A nanobody against a DUF2695 domain-containing protein from Campylobacter

The most distinctive residue of this site is an aspartate on a helix of the target, with two glutamates close by in the same interface. Together they give the surface a strong negative charge, beside a greasier patch built around a leucine and a methionine. The target is a DUF2695 domain-containing protein from Campylobacter, and the binder is a nanobody, a single antibody domain that reaches its target mainly through three loops, CDR1, CDR2 and CDR3. The structures here are computed, and so is every verdict on binding, which rests on how a structure prediction model judged the interface; nothing was measured, and whether any design binds is unknown.

Target sequence: MPELGDKFMQLFEILDAQLHEHGCDHSLKLTEQILVNLGVKDVLSVLAWLEEQGGYCDCEVMLNVEQKFEYLD
Starting nanobody: EVQLVESGGGLVQPGGSLRLSCAASGSFSRISKMAWYRQAPGKGRELVAGILGNGYIKYADSVKGRFTISRDNAKNTLYLQMNSLRPEDTAVYYCAFRIRLLGEPHARRYWGQGTLVTVSS

Predicted starting complex, target first:
Amino acid sequence: MPELGDKFMQLFEILDAQLHEHGCDHSLKLTEQILVNLGVKDVLSVLAWLEEQGGYCDCEVMLNVEQKFEYLD
Amino acid sequence: EVQLVESGGGLVQPGGSLRLSCAASGSFSRISKMAWYRQAPGKGRELVAGILGNGYIKYADSVKGRFTISRDNAKNTLYLQMNSLRPEDTAVYYCAFRIRLLGEPHARRYWGQGTLVTVSS
């Protein structure tokens, strides 16, 4: 898993809102834009890891990948 | 406080049907994900079917054509109609909702406690 600190949780929050506004075009377009805007250094490596976890599109990131994260508070 | 209450599991023969329900209680500003996951003994948890707040629906390939996910937004209730059940569908089924409560700054994911589905002759 890439070491992103709080940026995965920020990704899920922003992506949730972006999917509500724009829908899913069956790509990782929104996810990529969000990672860039969050200042992630190696966006391509993060996108590859998301695909390994079953996130082949923005909706699948929310359905397949987000469930693997535990919220502590 | 959010509670998710699952029901509808049980023992059924191959080819049978079951309908799972998951009701959420609480005061919500937004529900952005409603999904069913399952975990068979000795295996990881996997998505069965999910609905996002924008209406997008996804099924696992292994259940397409046999399972139907649906929701009743007025009751904050998620359903899974499972038809043509097979022994490999045997698992504990969990519902999960991603919810932002009224007055809360962020959404959180909440899990039900799970309901066992056993498909056996």

Residues are numbered sequentially along each chain, not by an antibody scheme. The aspartate is target Asp16, and its acidic neighbors are Glu13 and Glu66. In the starting model, binder Arg30 and Arg98 formed salt bridges with Asp16, and binder Ser32 hydrogen-bonded to it. Binder Leu52 packed against target Cys59, Met62 and Leu63. Each round below changed the best design so far, called the current lead.

The first round combined three mutations: serine 32 to lysine and lysine 33 to tyrosine in CDR1, and alanine 107 to tyrosine in CDR3. Ser32 hydrogen-bonded to target Asp16. The Lys33 side chain hydrogen-bonded to the backbone of Met62, packed on Leu63 and made a salt bridge with Glu66, while Ala107 used its backbone to hydrogen-bond to Glu13. The triple variant looked like a far worse binder than the current lead, by prediction, and the lead stayed as it was. None of the three new side chains settled into a dependable position. Losing the positive charge of Lys33 opposite Glu66 may have contributed, but the mutations cannot be separated.

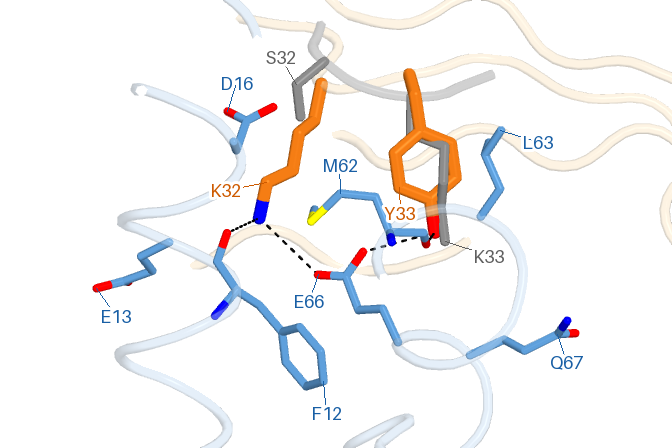
Close-up of serine 32 to lysine and lysine 33 to tyrosine, with the old side chains in gray, the new ones in orange, and target Phe12, Glu13, Asp16, Met62, Leu63, Glu66 and Gln67 in blue. These views use one predicted model apiece and draw its polar contacts as dashes; the discussion ignores those that don't recur across predictions.

The next round changed leucine 52 to tyrosine in CDR2. Leu52 sat on the greasy patch, against target Cys59, Met62 and Leu63. The mutation was predicted to weaken binding to the target, so the lead was kept. Tyr52 gained a hydrogen bond to Asp16 and packed on Leu19 and Met62, but it left Cys59 and Leu63, and the backbone hydrogen bond from binder Ala107 to Glu13 also disappeared. The likely reason is that one polar contact did not make up for the lost nonpolar packing.

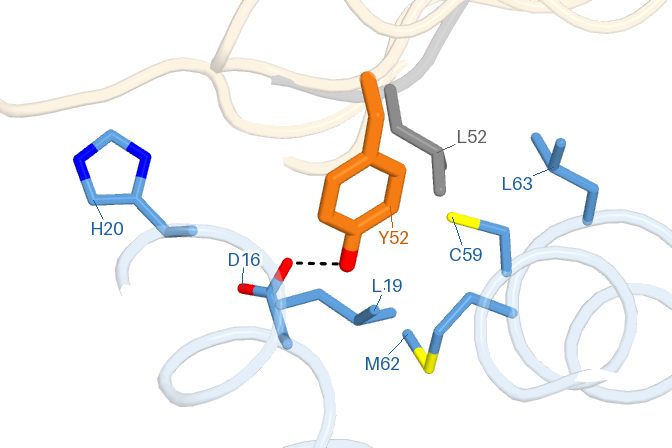
Close-up of leucine 52 to tyrosine, with target Asp16, Leu19, His20, Cys59, Met62 and Leu63.

Three mutations came together in the following round: serine 32 to arginine, and, in CDR3, proline 105 to isoleucine and arginine 109 to tyrosine. Ser32 held its hydrogen bond to target Asp16, and Pro105 made only slight contact with Glu13. Arg109 did more, with a salt bridge to Glu66, side-chain hydrogen bonds to the backbone of Glu66 and Phe69, and packing on Glu66, Gln67 and Tyr71. Once the three were introduced, the predicted interaction between this binder and the target weakened greatly, and the lead did not change. The model gave no reliable placement for any of the new side chains, so the contacts do not show which mutation did the harm.

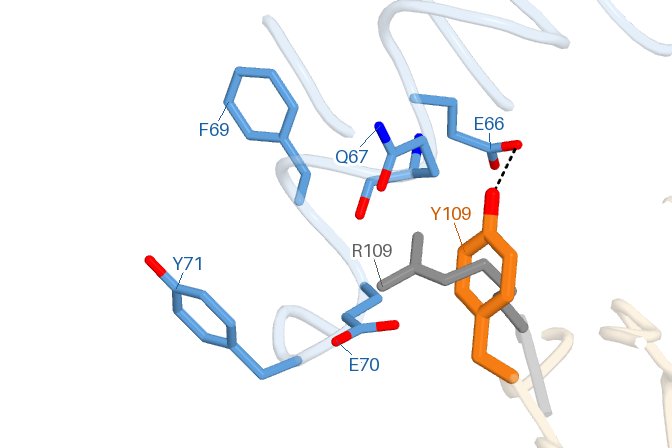
Close-up of arginine 109 to tyrosine, with target Glu66, Gln67, Phe69, Glu70 and Tyr71.

Lysine 58 to tyrosine came next, in CDR2. Lys58 made a salt bridge with target Glu60 and packed on Leu63. The tyrosine variant looked like a worse binder than the current lead in the prediction, and it was set aside. Tyr58 had no trustworthy position in the model. Its bulky ring may have been hard to fit here, though the contacts cannot confirm that.

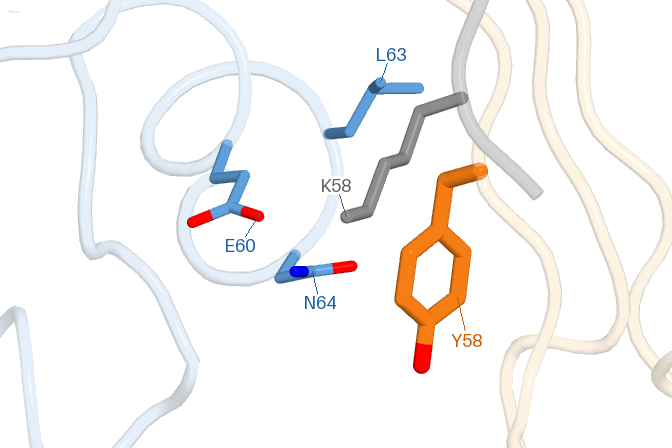
Close-up of lysine 58 to tyrosine, with target Glu60, Leu63 and Asn64.

Another round put three mutations into CDR3: arginine 100 to tyrosine, proline 105 to glutamate and arginine 109 to leucine. Arg100 and Pro105 each made only slight contact with target Glu13, while Arg109 had the salt bridge and hydrogen bonds described above. Together, the mutations were predicted to strengthen binding to the target, and all three were carried forward in a new lead. Tyr100 hydrogen-bonded to Asp16, Leu109 packed on Glu66 and Tyr71, and Glu105 still only grazed Glu13. Arg98 gained packing on Asp16, although Arg30 lost its salt bridge there. The new contact from Tyr100 may have helped, but this round cannot divide the credit.

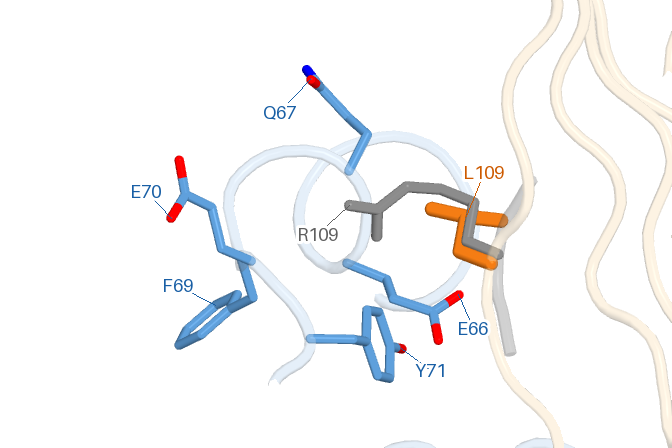
Close-up of arginine 109 to leucine, with target Glu66, Gln67, Phe69, Glu70 and Tyr71.

Position 58 was then changed again, this time from lysine to leucine. In the new lead, Lys58 still paired with target Glu60 and packed on Leu63. Once leucine was introduced, the predicted interaction between this binder and the target persisted about unaltered, and the lead kept its lysine. Leu58 gave up the salt bridge but still packed on Leu63. That nonpolar contact probably offset the lost charge pairing, which suggests the salt bridge was not essential.

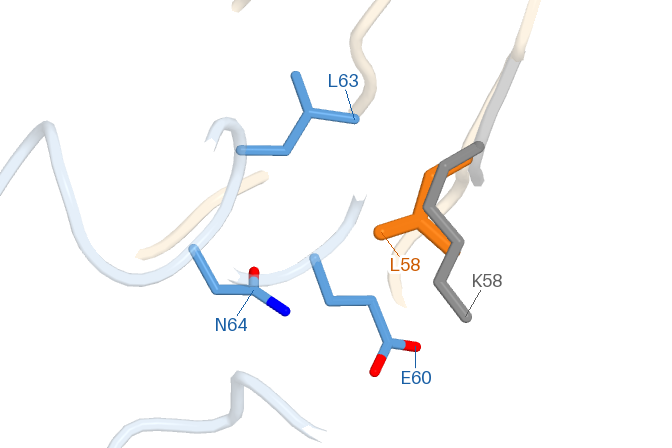
Close-up of lysine 58 to leucine, with target Glu60, Leu63 and Asn64.

Glycine 53 to aspartate followed, in CDR2. Gly53, with no side chain, made only a slight contact with target His20. The aspartate variant looked like a better binder than the current lead, according to the prediction, and became the new lead. Asp53 formed a hydrogen bond with His20. A polar, acidic side chain is a sensible partner for a histidine, which probably explains the gain.

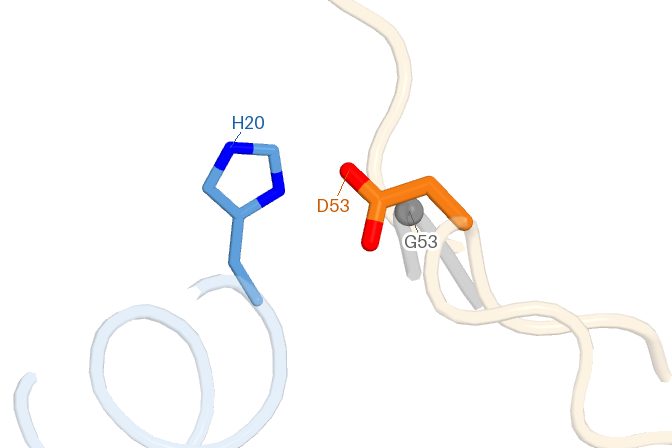
Close-up of glycine 53 to aspartate, with target His20.

The round after that joined serine 32 to asparagine, tyrosine 56 to arginine and arginine 98 to leucine, one mutation in each of the three loops. Ser32 hydrogen-bonded to target Asp16, and Tyr56 packed on His26, Cys59 and Leu63. Arg98 made salt bridges with Asp16 and Glu66 and packed on Asp16 and Met62. The combination was predicted to weaken binding to the target severely, and the lead was unchanged. No new side chain had a position that could be trusted. Replacing Arg98 removed a positive charge from an acidic area, a plausible part of the loss, but the three effects remain mixed.

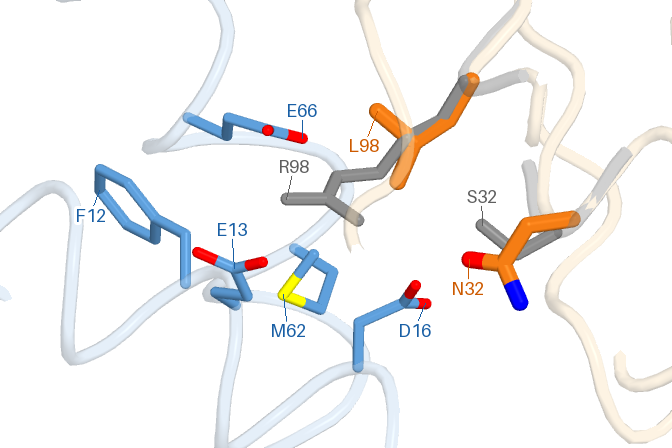
Close-up of arginine 98 to leucine and serine 32 to asparagine, with the variant laid onto the earlier design's pose and target Phe12, Glu13, Asp16, Met62 and Glu66 shown.

A much smaller mutation was alanine 107 to glycine in CDR3. In the lead at that point, Ala107 made only slight contact with target Glu13. Once glycine was introduced, the predicted interaction between this binder and the target strengthened, and the variant became the new lead. The backbone of Gly107 hydrogen-bonded to Glu13, Arg98 gained a hydrogen bond to Tyr71, and Arg108 packed on Tyr71. Glycine's greater backbone flexibility may have let the loop settle closer.

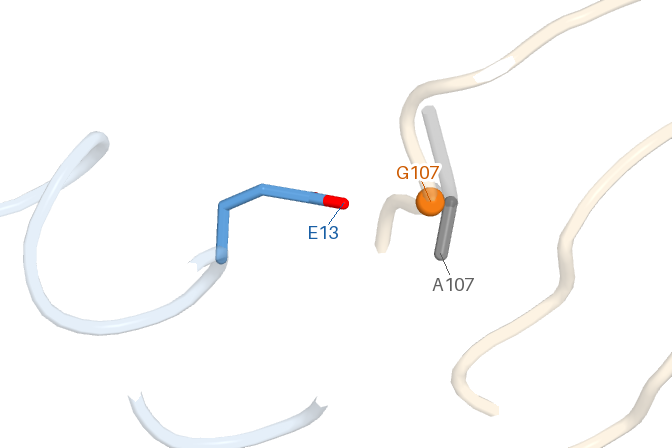
Close-up of alanine 107 to glycine, with target Glu13.

Serine 32 to glycine tested that CDR1 position alone. The serine hydrogen-bonded to target Asp16. The glycine variant looked like a far worse binder than the current lead, as modelled, and was not kept. Gly32 only brushed Asp16. Lys33 gained a backbone hydrogen bond to Asp16 and packing on Met62, but Leu47 lost its packing on Asn64, and Asn54 lost its contacts with Leu19 and Gly23. Glycine has no side chain to replace the serine's hydrogen bond, a likely cause of the drop.

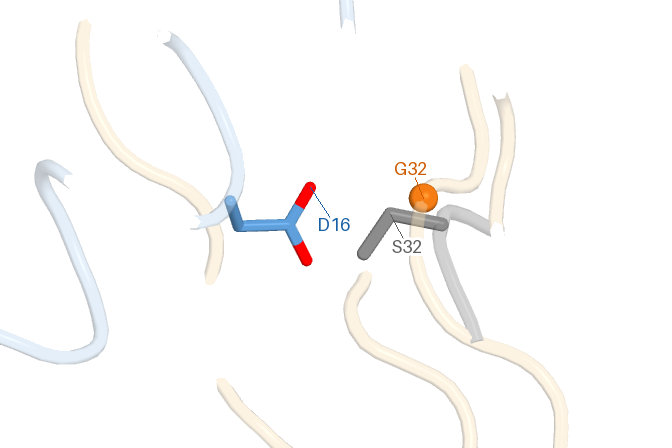
Close-up of serine 32 to glycine, with target Asp16.

Serine 32 to glutamate was the next single mutation, again replacing the residue hydrogen-bonded to target Asp16. It was predicted to weaken binding to the target by a large margin, and serine stayed in the lead. Glu32 had no dependable pose. Its negative charge would probably be repelled by Asp16.

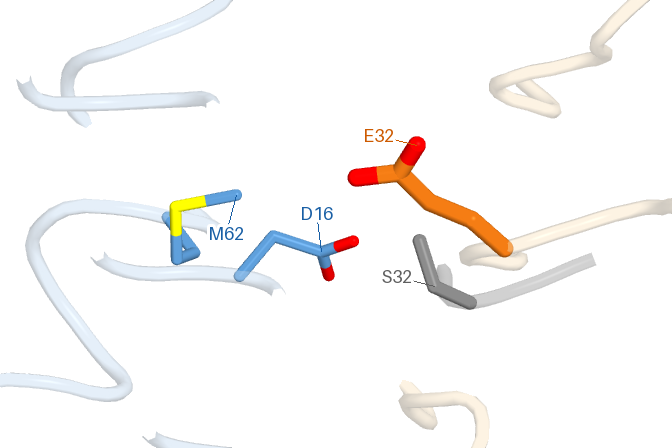
Close-up of serine 32 to glutamate, with target Asp16 and Met62.

Arginine 98 to tyrosine then tested the CDR3 arginine by itself. Arg98 made salt bridges with target Glu13, Asp16 and Glu66, packed on Asp16, Met62 and Glu66, and hydrogen-bonded to Tyr71. Once tyrosine was introduced, the predicted interaction between this binder and the target weakened, so the arginine stayed. Tyr98 kept the packing but lost the salt bridges and the hydrogen bond. Leu52, Asn54 and Gly107 also lost contacts. An uncharged ring could not replace a positive charge among three acids, which is the likeliest reason.

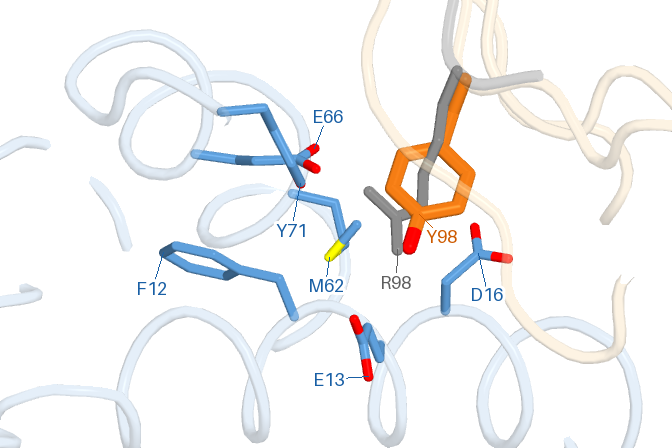
Close-up of arginine 98 to tyrosine, with target Phe12, Glu13, Asp16, Met62, Glu66 and Tyr71.

Leucine 52 to tyrosine returned, now in the improved lead. Leu52 again packed on target Cys59, Met62 and Leu63. The variant looked like a worse binder than the current lead, on the model's reckoning, and the lead held. As before, Tyr52 hydrogen-bonded to Asp16 and packed on Leu19 and Met62, leaving Cys59 and Leu63. Arg98 lost its salt bridge with Glu13. The repeated result suggests that this spot favors nonpolar packing over the extra hydrogen bond.

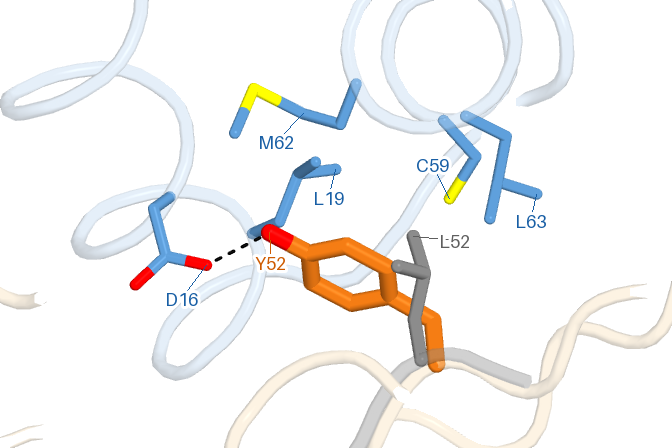
Close-up of leucine 52 to tyrosine in the later lead, with target Asp16, Leu19, Cys59, Met62 and Leu63.

Glycine 50 to tryptophan introduced the largest side chain at the base of CDR2. Gly50 made only slight contact with target Leu63. The mutation was predicted to weaken binding to the target strongly, and the glycine was retained. Trp50 could not be placed with confidence. Its sheer size probably did not suit a position that had held no side chain.

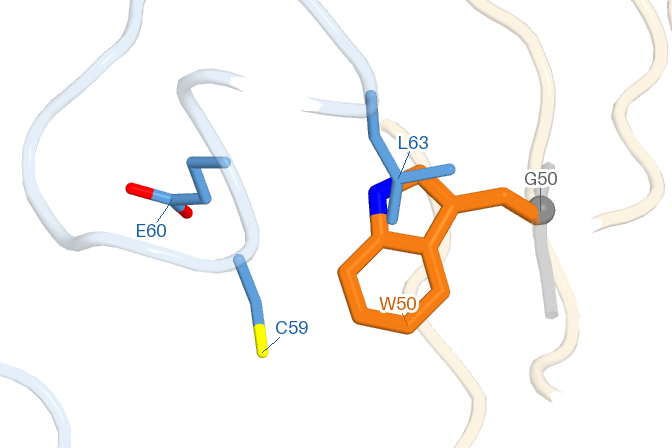
Close-up of glycine 50 to tryptophan, with the variant laid onto the earlier design's pose and target Cys59, Glu60 and Leu63 shown.

Aspartate 53 to valine revisited the CDR2 residue that hydrogen-bonded to and packed on target His20. Once valine was introduced, the predicted interaction between this binder and the target weakened, and aspartate remained. Val53 still packed on His20 but made no hydrogen bond. Lys58 gained packing on Leu63, while Leu52, Asn54 and Tyr56 each lost a packing contact. The loss of a polar partner for His20 is a reasonable explanation.

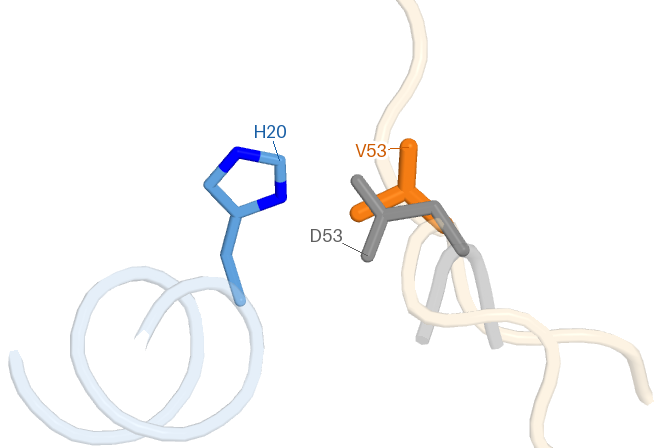
Close-up of aspartate 53 to valine, with target His20.

Arginine 30 to valine changed a CDR1 residue that, in this lead, packed on target His20. The valine variant looked like a worse binder than the current lead, again by prediction, and was dropped. Val30 made no lasting contact with the target, and Arg108 lost its packing on Tyr71. Valine is shorter than arginine and probably could not reach His20.

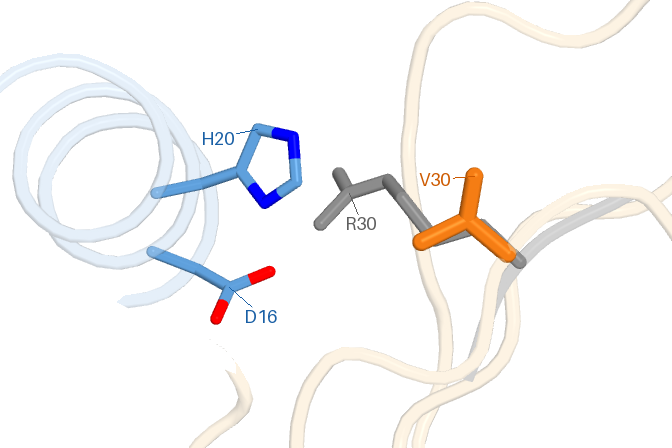
Close-up of arginine 30 to valine, with target Asp16 and His20.

One more round joined aspartate 53 to serine, tyrosine 100 to arginine and glutamate 105 to proline. Asp53 hydrogen-bonded to and packed on target His20, Tyr100 did the same with Asp16, and Glu105 barely met Glu13. Together the mutations were predicted to weaken binding to the target, and none was adopted. Ser53 kept its hydrogen bond but not its packing, Arg100 lost touch with the target, and Pro105 still only skimmed Glu13. The loss of the Tyr100 contacts may have mattered, but the combination leaves that open.

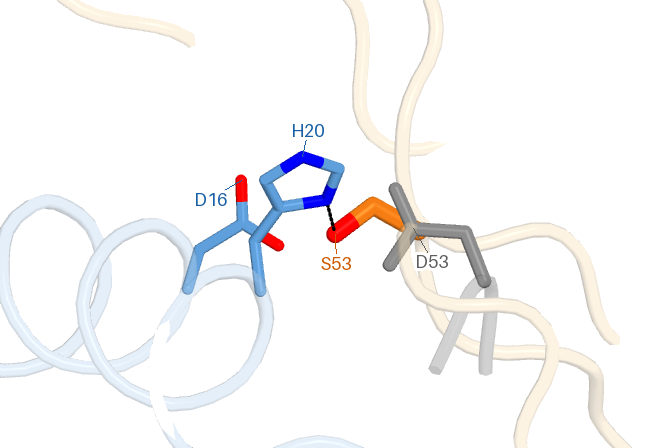
Close-up of aspartate 53 to serine, with target Asp16 and His20.

Lysine 33 to valine returned to CDR1. Lys33 hydrogen-bonded through its side chain to the backbone of target Met62, packed on Leu63 and formed a salt bridge with Glu66. Once valine was introduced, the predicted interaction between this binder and the target weakened, and lysine stayed. Val33 made only slight contact with Asp16 and Leu63. A nonpolar side chain cannot form the salt bridge or the hydrogen bond, which probably accounts for the loss.

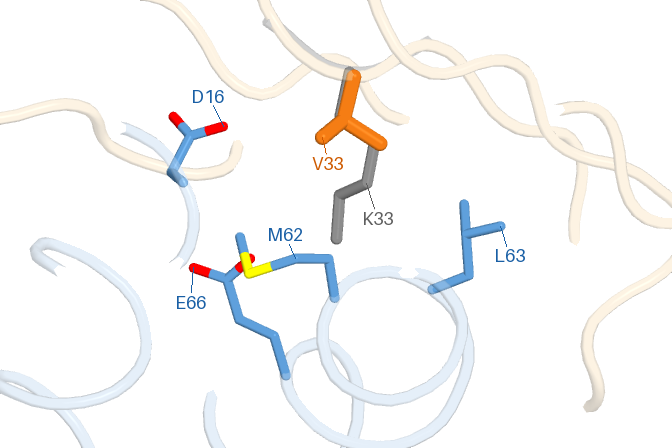
Close-up of lysine 33 to valine, with target Asp16, Met62, Leu63 and Glu66.

Lysine 33 to histidine changed the same residue, with the same contacts to target Met62, Leu63 and Glu66 at stake. The histidine variant looked like a far worse binder than the current lead, in the model's view, and the lead stood. His33 packed on Met62 but lost the salt bridge and the hydrogen bond. Arg45, Leu52 and Asn54 also lost contacts. Histidine is often uncharged near neutral pH, so it is probably a poor stand-in for lysine beside Glu66.

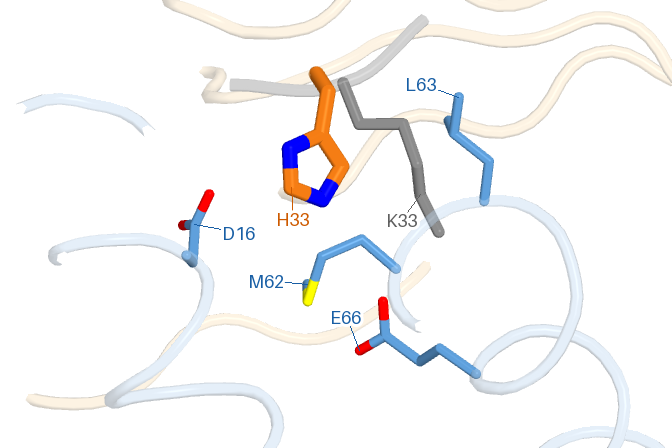
Close-up of lysine 33 to histidine, with target Asp16, Met62, Leu63 and Glu66.

The best design overall was therefore the one reached with alanine 107 to glycine. It carried five mutations from the start: glycine 53 to aspartate, arginine 100 to tyrosine, proline 105 to glutamate, alanine 107 to glycine and arginine 109 to leucine. It was predicted to bind far better than the starting nanobody.

Final nanobody: EVQLVESGGGLVQPGGSLRLSCAASGSFSRISKMAWYRQAPGKGRELVAGILDNGYIKYADSVKGRFTISRDNAKNTLYLQMNSLRPEDTAVYYCAFRIYLLGEEHGRLYWGQGTLVTVSS

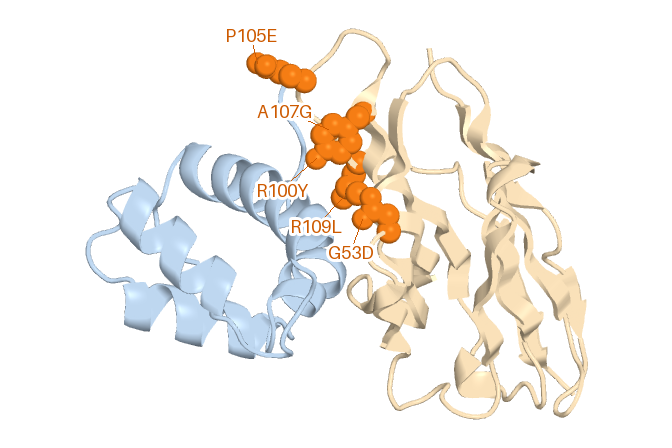
The whole final complex, with the target in pale blue, the nanobody in pale orange, and the side chains that differ from the start as orange spheres.

For this target, the predictions favored positive charge facing the acidic residues. Lysine at binder position 33 and arginine at 98 carried much of that work, and every replacement tested at either position was predicted to be worse, alone or in combination. Position 32 favored a small side chain that could hydrogen-bond to target Asp16. Glycine and glutamate each did far worse there alone; lysine, arginine and asparagine appeared only in combinations that fared badly, so their own effects are less certain.

Leucine at 52 suited the greasy patch of Cys59, Met62 and Leu63 better than tyrosine did. Position 58 tolerated leucine as well as lysine, but not tyrosine. Aspartate at 53 was favored over glycine and valine as a polar partner for His20, and arginine at 30 over valine. Glycine was favored over alanine at 107 and over tryptophan at 50. Tyrosine at 100 and leucine at 109 belonged to a helpful combination, but their separate contributions are unknown, as is that of glutamate at 105.

The predictions therefore advise against removing positive charge at 33 or 98, placing negative charge at 32, or forcing a bulky ring into 50 or 58. They also suggest that a new hydrogen bond is a poor trade when it costs good nonpolar packing, as it did at 52.